Biochemist: The target is a histidine-containing phosphotransfer (HPt) domain protein from Rhodobacterales, and the binder is a nanobody.

Target: MIDWDHIDQLRQELGRNEFLHVVTLFLDEVQEAFDRLKRATDAGQLRSDLHFLKGAALNLGFRDLAAKCRTDEAMLAAGRSDAVDLASIIDCFTRSRSAFLSGLDQRGETLPGAPAPGR

Starting nanobody: EVQLQESGGGLVQAGGSLRLSCAASGRIFLIIYIGWFRQAPGKEREFVAEIDSSEGYPYYADSVKGRFTISRDNAKNTVYLQMNSLKPEDTAVYYCAAQSPVLGDNYYWGQGTQVTVSS

Co-folded model of the target and the binder:
Amino acid sequence: MIDWDHIDQLRQELGRNEFLHVVTLFLDEVQEAFDRLKRATDAGQLRSDLHFLKGAALNLGFRDLAAKCRTDEAMLAAGRSDAVDLASIIDCFTRSRSAFLSGLDQRGETLPGAPAPGR
Amino acid sequence: EVQLQESGGGLVQAGGSLRLSCAASGRIFLIIYIGWFRQAPGKEREFVAEIDSSEGYPYYADSVKGRFTISRDNAKNTVYLQMNSLKPEDTAVYYCAAQSPVLGDNYYWGQGTQVTVSS
């Protein structure tokens, strides 16, 4: 689920344009990390990617994603790589991203696809 | 850009204590983890401790667990490393470091502060 109180506070602190820029960058980097996870063949790289995803998810207020990343990172640290459920994490991200984008749109905040004319 | 400024280093007797500070400024919303690395002469830089930027969950290297405590003051955008029971092998330059999605696997780095523990 999404921590909308956290997101609303971040938007107020940054202002609209900087907030949307930061969110776009974070979502792009999170997507790239998931693309790496799908191809991961090394437990060290998998752990590094989960740690990154956990930090980014916390920063964006993606509570459910952060919790899943935390659990799987802990399992990897304990040598239990067989207990890591990548499909569950990817599904959680997909649902969280959709809910986040829909919630932004309902708040009048649409992520930029291209620069607005006149800039 | 994120700027990191360390302070609090110095000379201390074995068994003593020091508290390091790292003040973050600039686009600090980009930070997902912030903490400390250290580098002794002729050795590689090594992880010491870090704290996530959202919930404040701490992480420690095994060599410092139980002796060092990382904490943060969100109002001051400052991270602290309380170093107790210091040993000569803790002698190093201590660097504040911050991880951000915009840098991928890289970090923002401070200039470093010298900690010297005499026997």

Where do they meet?

Structural biologist: On a helical surface, where target residues V22, F26, F52 and L58 offer hydrophobic contacts and E18 and R70 offer charges. Numbering is sequential along each chain. All structures and outcomes here are computed predictions, not measurements.

Biochemist: Would the nanobody bind better or worse after the CDR3 edit D105→G?

Structural biologist: Worse, by prediction. Binder D105 has no stable target contact, so contacts don't explain why the variant lacks a reliable pose.

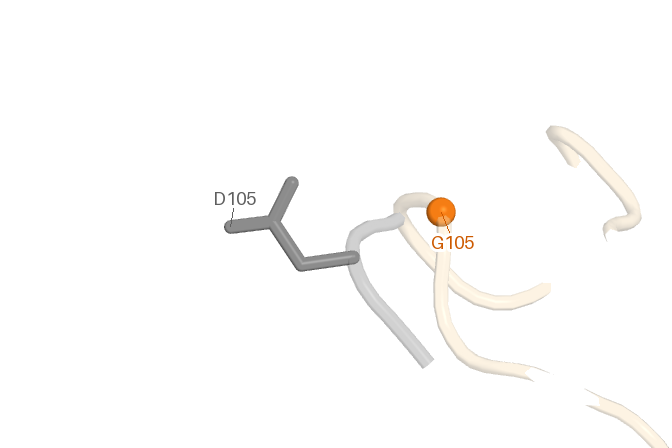
D105→G on the earlier pose, with the old side chain gray, the new orange, and no target residue (otherwise blue) near enough to draw. Each close-up shows one of several predicted models, with close polar atoms joined by dashes; a bond that most other predictions lack is treated as absent in the text.

Biochemist: True or false: F29→N, I32→Y, E55→L and P101→F together weaken binding.

Structural biologist: True, predicted binding is far weaker. No dependable pose emerges. Binder F29, I32 and P101 normally cover hydrophobic surface and E55 pairs with target R70, so any edit could be responsible.

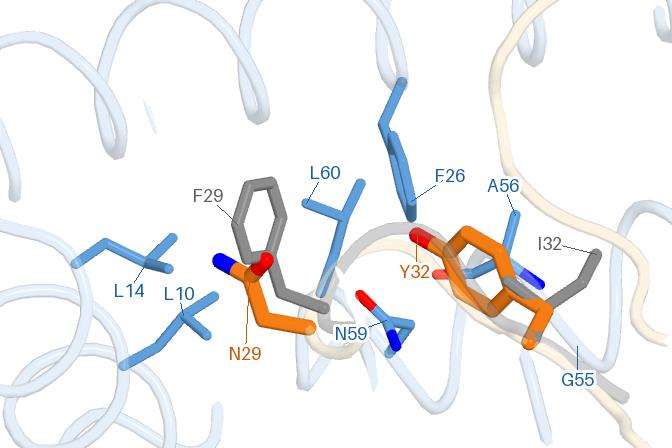
I32→Y and F29→N on the earlier pose, near target L14, F26 and N59.

Biochemist: Does a variant with R27→N, E50→N, D52→Y and P101→Y bind less well?

Structural biologist: Yes, far less well in the model. Its placement is uncertain. Losing binder R27's salt bridge to target E18, or E50's hydrogen bond to target H51, may contribute.

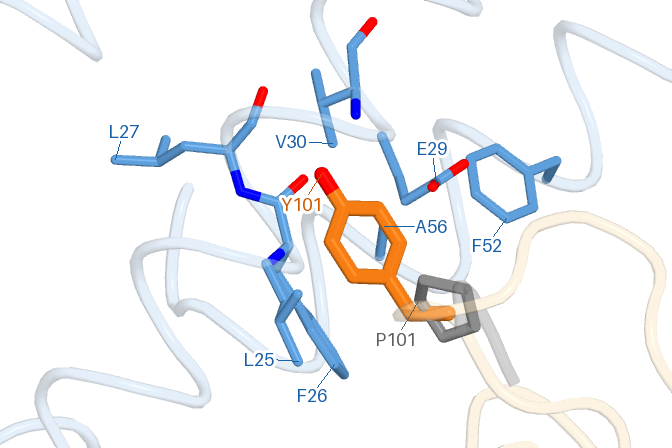
P101→Y on the earlier pose, near target F26, E29 and F52.

Biochemist: Better or worse after S53→D and Y59→V?

Structural biologist: Far worse, the prediction says, with no clear pose. Binder S53 only grazes target N59, while Y59 rests against target H51 and hydrogen-bonds to K54. Valine cannot make that bond, though the added charge might also matter.

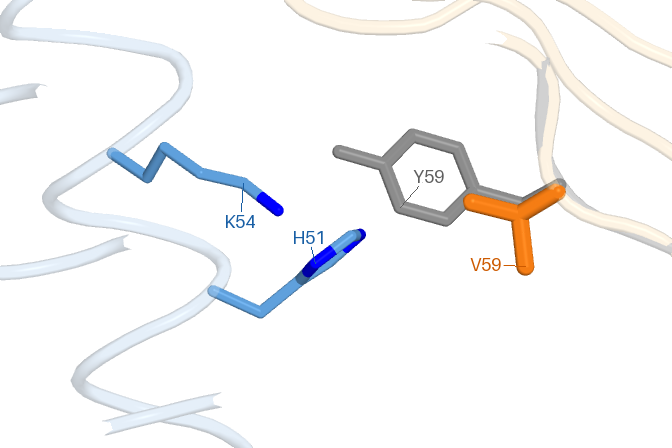
Y59→V on the earlier pose, beside target H51 and K54.

Biochemist: True or false: F29→R, L30→I, I32→T and Y33→Q loosen binding.

Structural biologist: True, the computed loss is large. The pose is unresolved, but this CDR1 stretch ordinarily covers target L14, V22, F52 and G55, which probably suit polar replacements poorly.

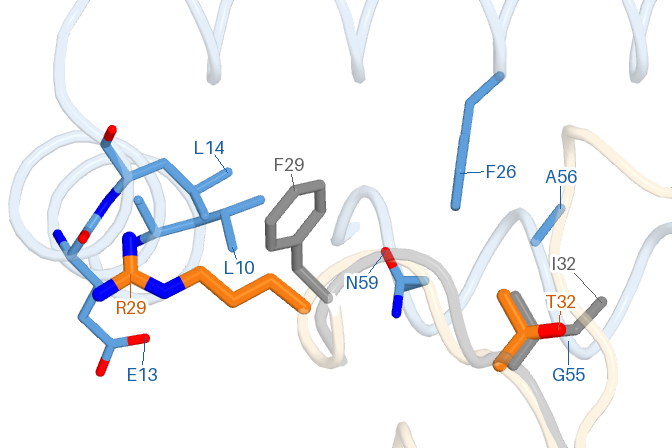
F29→R and I32→T on the earlier pose, near target L14, F26 and G55.

Biochemist: Does E55→R alone bind less well?

Structural biologist: Yes, far less well by prediction, with no trustworthy pose. Binder E55 lies against target L58 and forms a salt bridge with R70. Arginine presumably turns that attraction into repulsion.

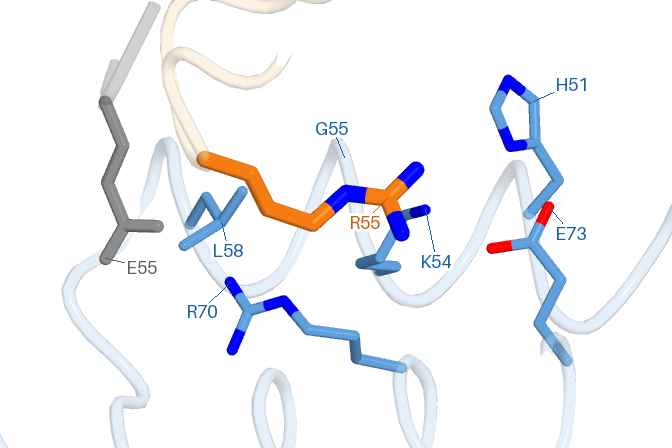
E55→R on the earlier pose, near target L58 and R70.

Biochemist: Would binding be better or worse after S54→V?

Structural biologist: Far better, as modelled. This CDR2 serine touches target L58 and hydrogen-bonds to its backbone. Valine gives up the bond but nestles against target H6, L58 and N59, suggesting that broader packing is worth more here. This becomes the best design so far.

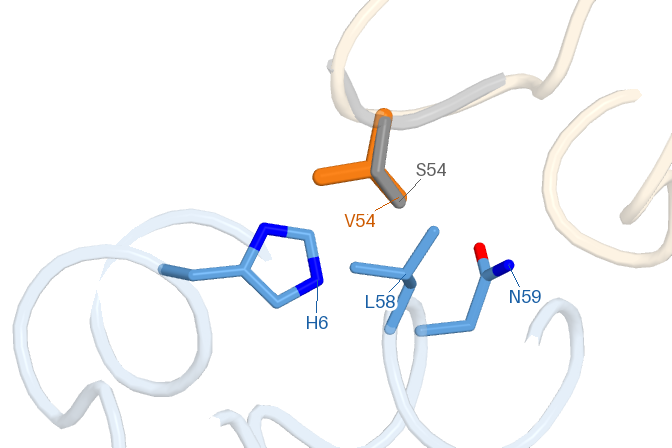
S54→V with target H6, L58 and N59.

Biochemist: True or false: adding F29→M and E55→W to that design weakens binding.

Structural biologist: True, predicted binding falls sharply. There is no convincing pose. The binder loses both its aromatic ring against target L14 and V22 and its charge partner for target R70, and either could matter.

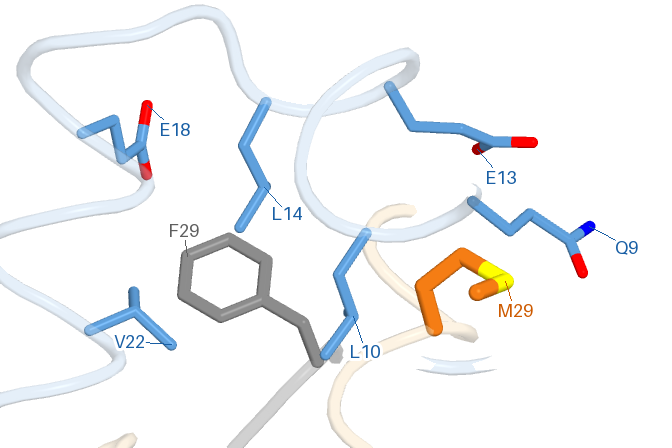
F29→M with target L14, E18 and V22.

Biochemist: Does Q99→T bind less well than the best design so far?

Structural biologist: No, about as well in the model. Binder Q99 merely brushes target H51 and F52, and threonine makes no lasting contact, so little seems at stake. The edit isn't kept.

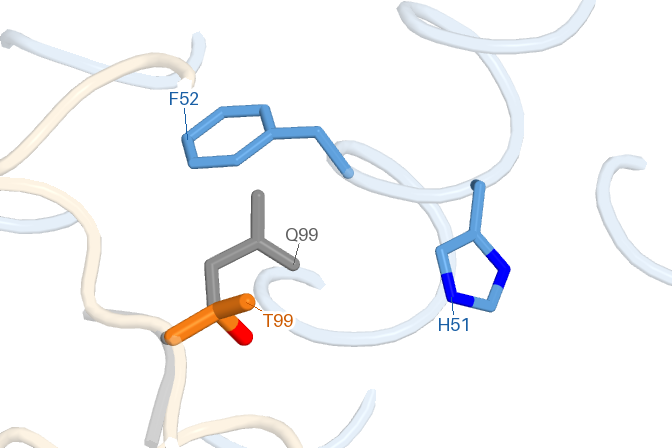
Q99→T with target H51 and F52.

Biochemist: Better or worse after D52→Y and P101→Y?

Structural biologist: Far worse, by prediction, and the pose is uncertain. Binder D52 sits against target L58, and P101 against target F26, E29 and F52. Tyrosine may be too bulky at either position.

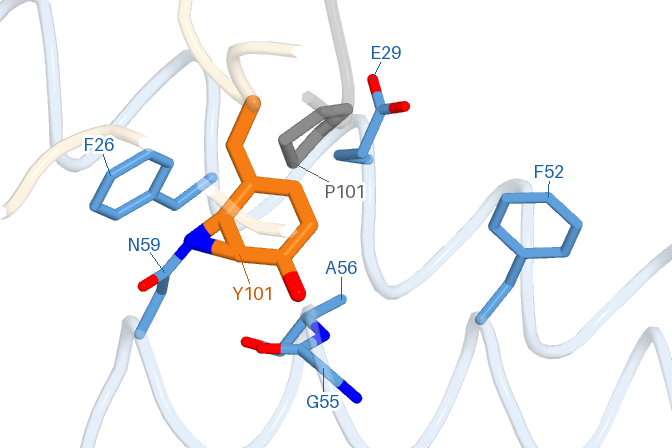
P101→Y with target F26, E29 and F52.

Biochemist: True or false: R27→Y, D52→N, Y59→D and P101→E reduce affinity.

Structural biologist: True, computed affinity drops greatly, with no settled pose. The salt bridge to target E18 is no longer possible, and glutamate at binder position 101 might repel target E29, though neither effect is isolated.

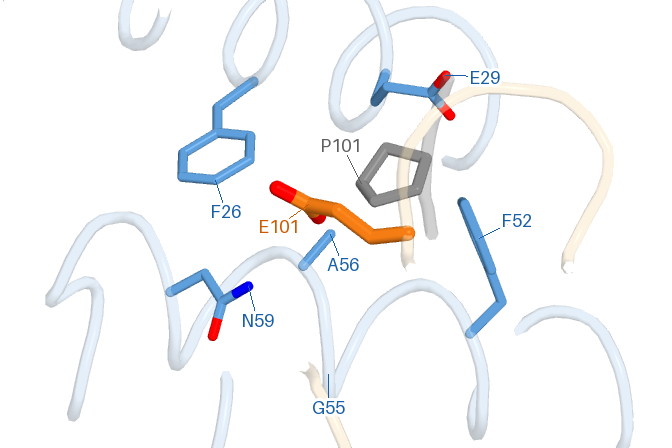
P101→E with target F26, E29 and F52.

Biochemist: Does the variant with F29→Y and I32→M bind less well?

Structural biologist: No, it is predicted to bind better. Binder Y29 retains the packing against target L14, E18 and V22 and adds a hydrogen bond to E18. Flexible M32 keeps target F26, F52 and G55 and also reaches A56. Either gain may help, although neighbouring contacts shift too, with binder S53 losing a hydrogen bond to target N59. Both edits carry forward.

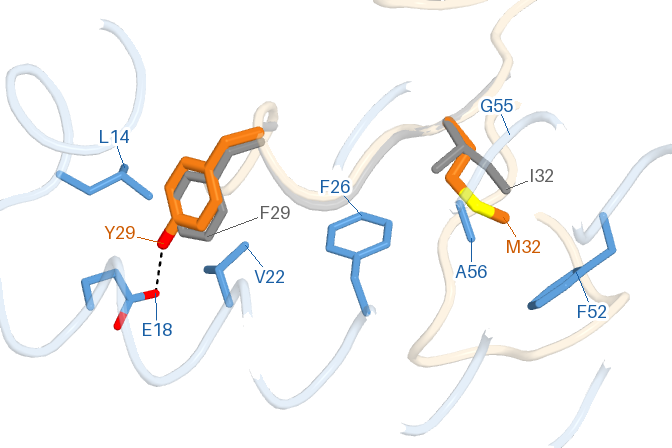
F29→Y and I32→M with target E18, V22, F26 and A56.

Biochemist: Better or worse after R27→I, L30→P, E55→R and P101→I?

Structural biologist: Far worse in the prediction. Binder P30 gains target F26 and I101 gains target F52, but the salt bridges to target E18 and R70 vanish, and binder Y29 leaves target L14 and E18. The extra packing apparently cannot compensate.

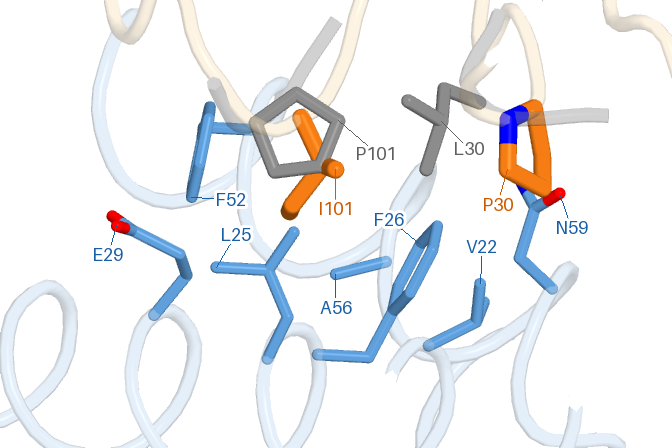
P101→I and L30→P with target V22, F26 and F52.

Biochemist: True or false: R27→K, Y29→P, Y33→F and E55→R weaken binding.

Structural biologist: True, the expected loss is large, and no reliable pose appears. E55→R is already unfavorable alone, so we can't tell what it costs to remove binder Y33's hydroxyl or Y29's ring.

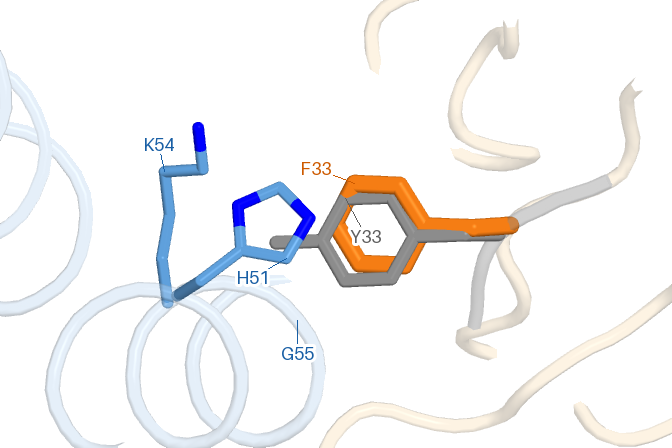
Y33→F on the earlier pose, beside target H51, K54 and G55.

Biochemist: Does a variant with R27→S, Y33→D, D52→E and E55→L bind less well?

Structural biologist: Yes, far less well as computed. Its placement is unclear, but removing the partners of target E18 and R70, plus the ring over target G55, plausibly strips several anchors at once.

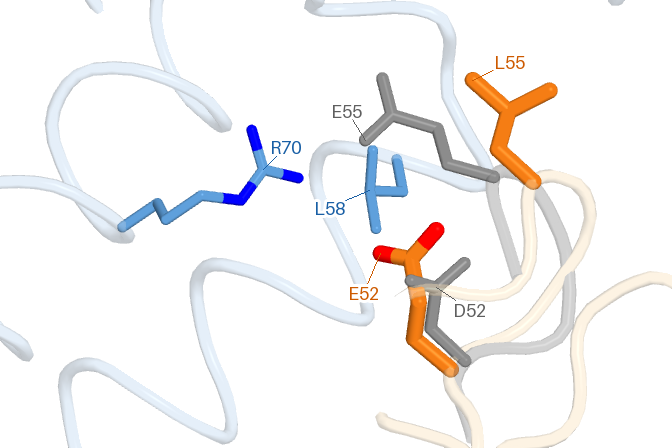
E55→L and D52→E on the earlier pose, near target L58 and R70.

Biochemist: Better or worse after Y33→L alone?

Structural biologist: Far worse, by prediction, with no dependable pose. Binder Y33 lies over target H51, K54 and G55, hydrogen-bonding to the backbone of H51 and G55. Glycine leaves the helix backbone accessible, which probably suits a flat ring with a hydroxyl. Leucine offers neither.

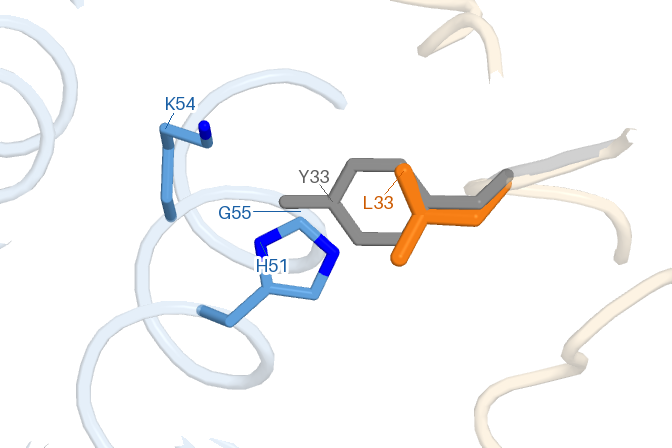
Y33→L on the earlier pose, beside target H51, K54 and G55.

Biochemist: True or false: V102→E binds less tightly.

Structural biologist: False; predicted binding is roughly equal. Binder V102 skims target L25, and glutamate makes fuller contact without evident benefit. The best design so far stays unchanged.

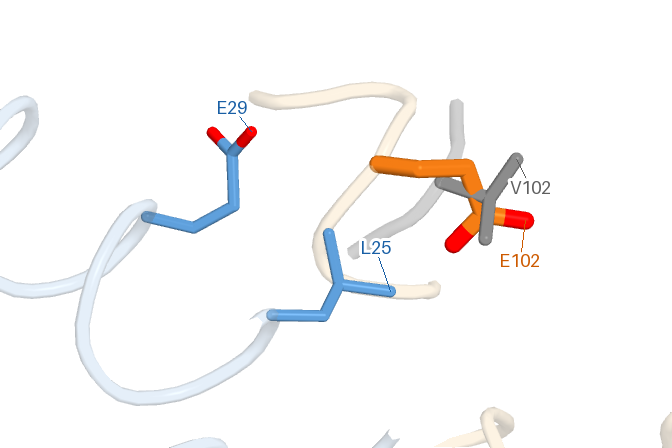
V102→E with target L25 and E29.

Biochemist: Does a variant with Y59→T, V102→E, G104→R and D105→G bind less well?

Structural biologist: No, modelled binding improves, and all four edits stay. Binder G104 only grazes target F52, whereas R104 packs against target E29 and forms a salt bridge with it. That is the likeliest gain, though this trial doesn't isolate it. Binder position 59 now lacks steady contact with either side chain, and positions 102 and 105 touch only lightly before and after.

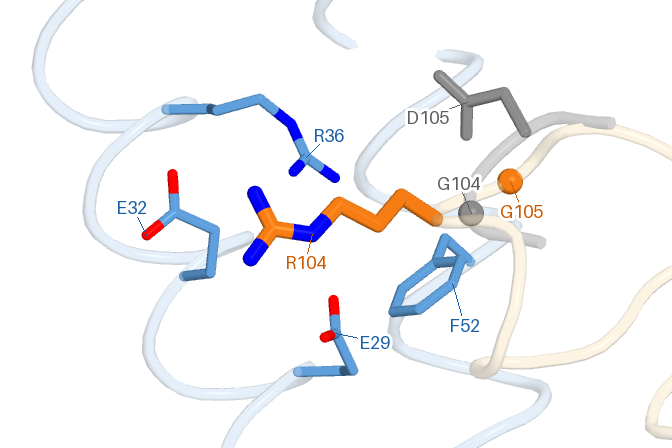
G104→R and D105→G with target E29, E32, R36 and F52.

Biochemist: Which design is best overall?

Structural biologist: That one, predicted to bind far better than the start. It carries F29→Y, I32→M, S54→V, Y59→T, V102→E, G104→R and D105→G.

Final nanobody: EVQLQESGGGLVQAGGSLRLSCAASGRIYLIMYIGWFRQAPGKEREFVAEIDSVEGYPTYADSVKGRFTISRDNAKNTVYLQMNSLKPEDTAVYYCAAQSPELRGNYYWGQGTQVTVSS

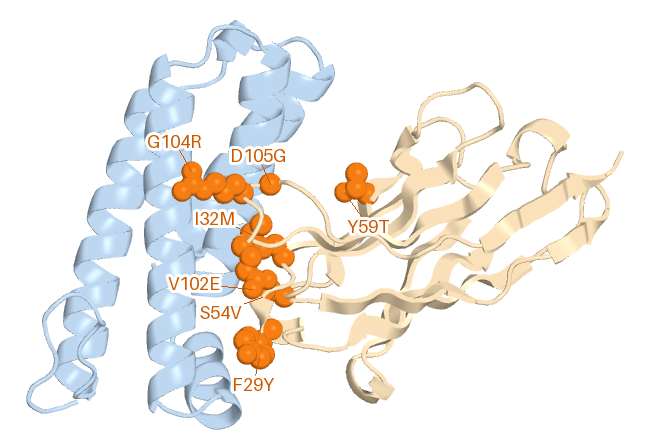
The final complex, with the target pale blue, the binder pale orange and side chains differing from the start as orange spheres.

Biochemist: So what does this target want from a binder?

Structural biologist: The predictions favor hydrophobic packing bordered by complementary charges. Single edits give the clearest support to binder Y33 over target G55, a small hydrophobic V54 against target H6 and L58, and acidic E55 facing target R70.

Combined edits suggest more tentatively a hydrogen-bonding aromatic at binder position 29, a flexible hydrophobic chain at 32, compact proline at 101, and arginines at 27 and 104 opposite target E18 and E29. Binder positions 99 and 102 tolerate the edits tried.

The predictions disfavor reversing binder E55's charge or replacing Y33, and probably also putting strongly polar residues at 29 and 32 or bulky ones at 52 and 101.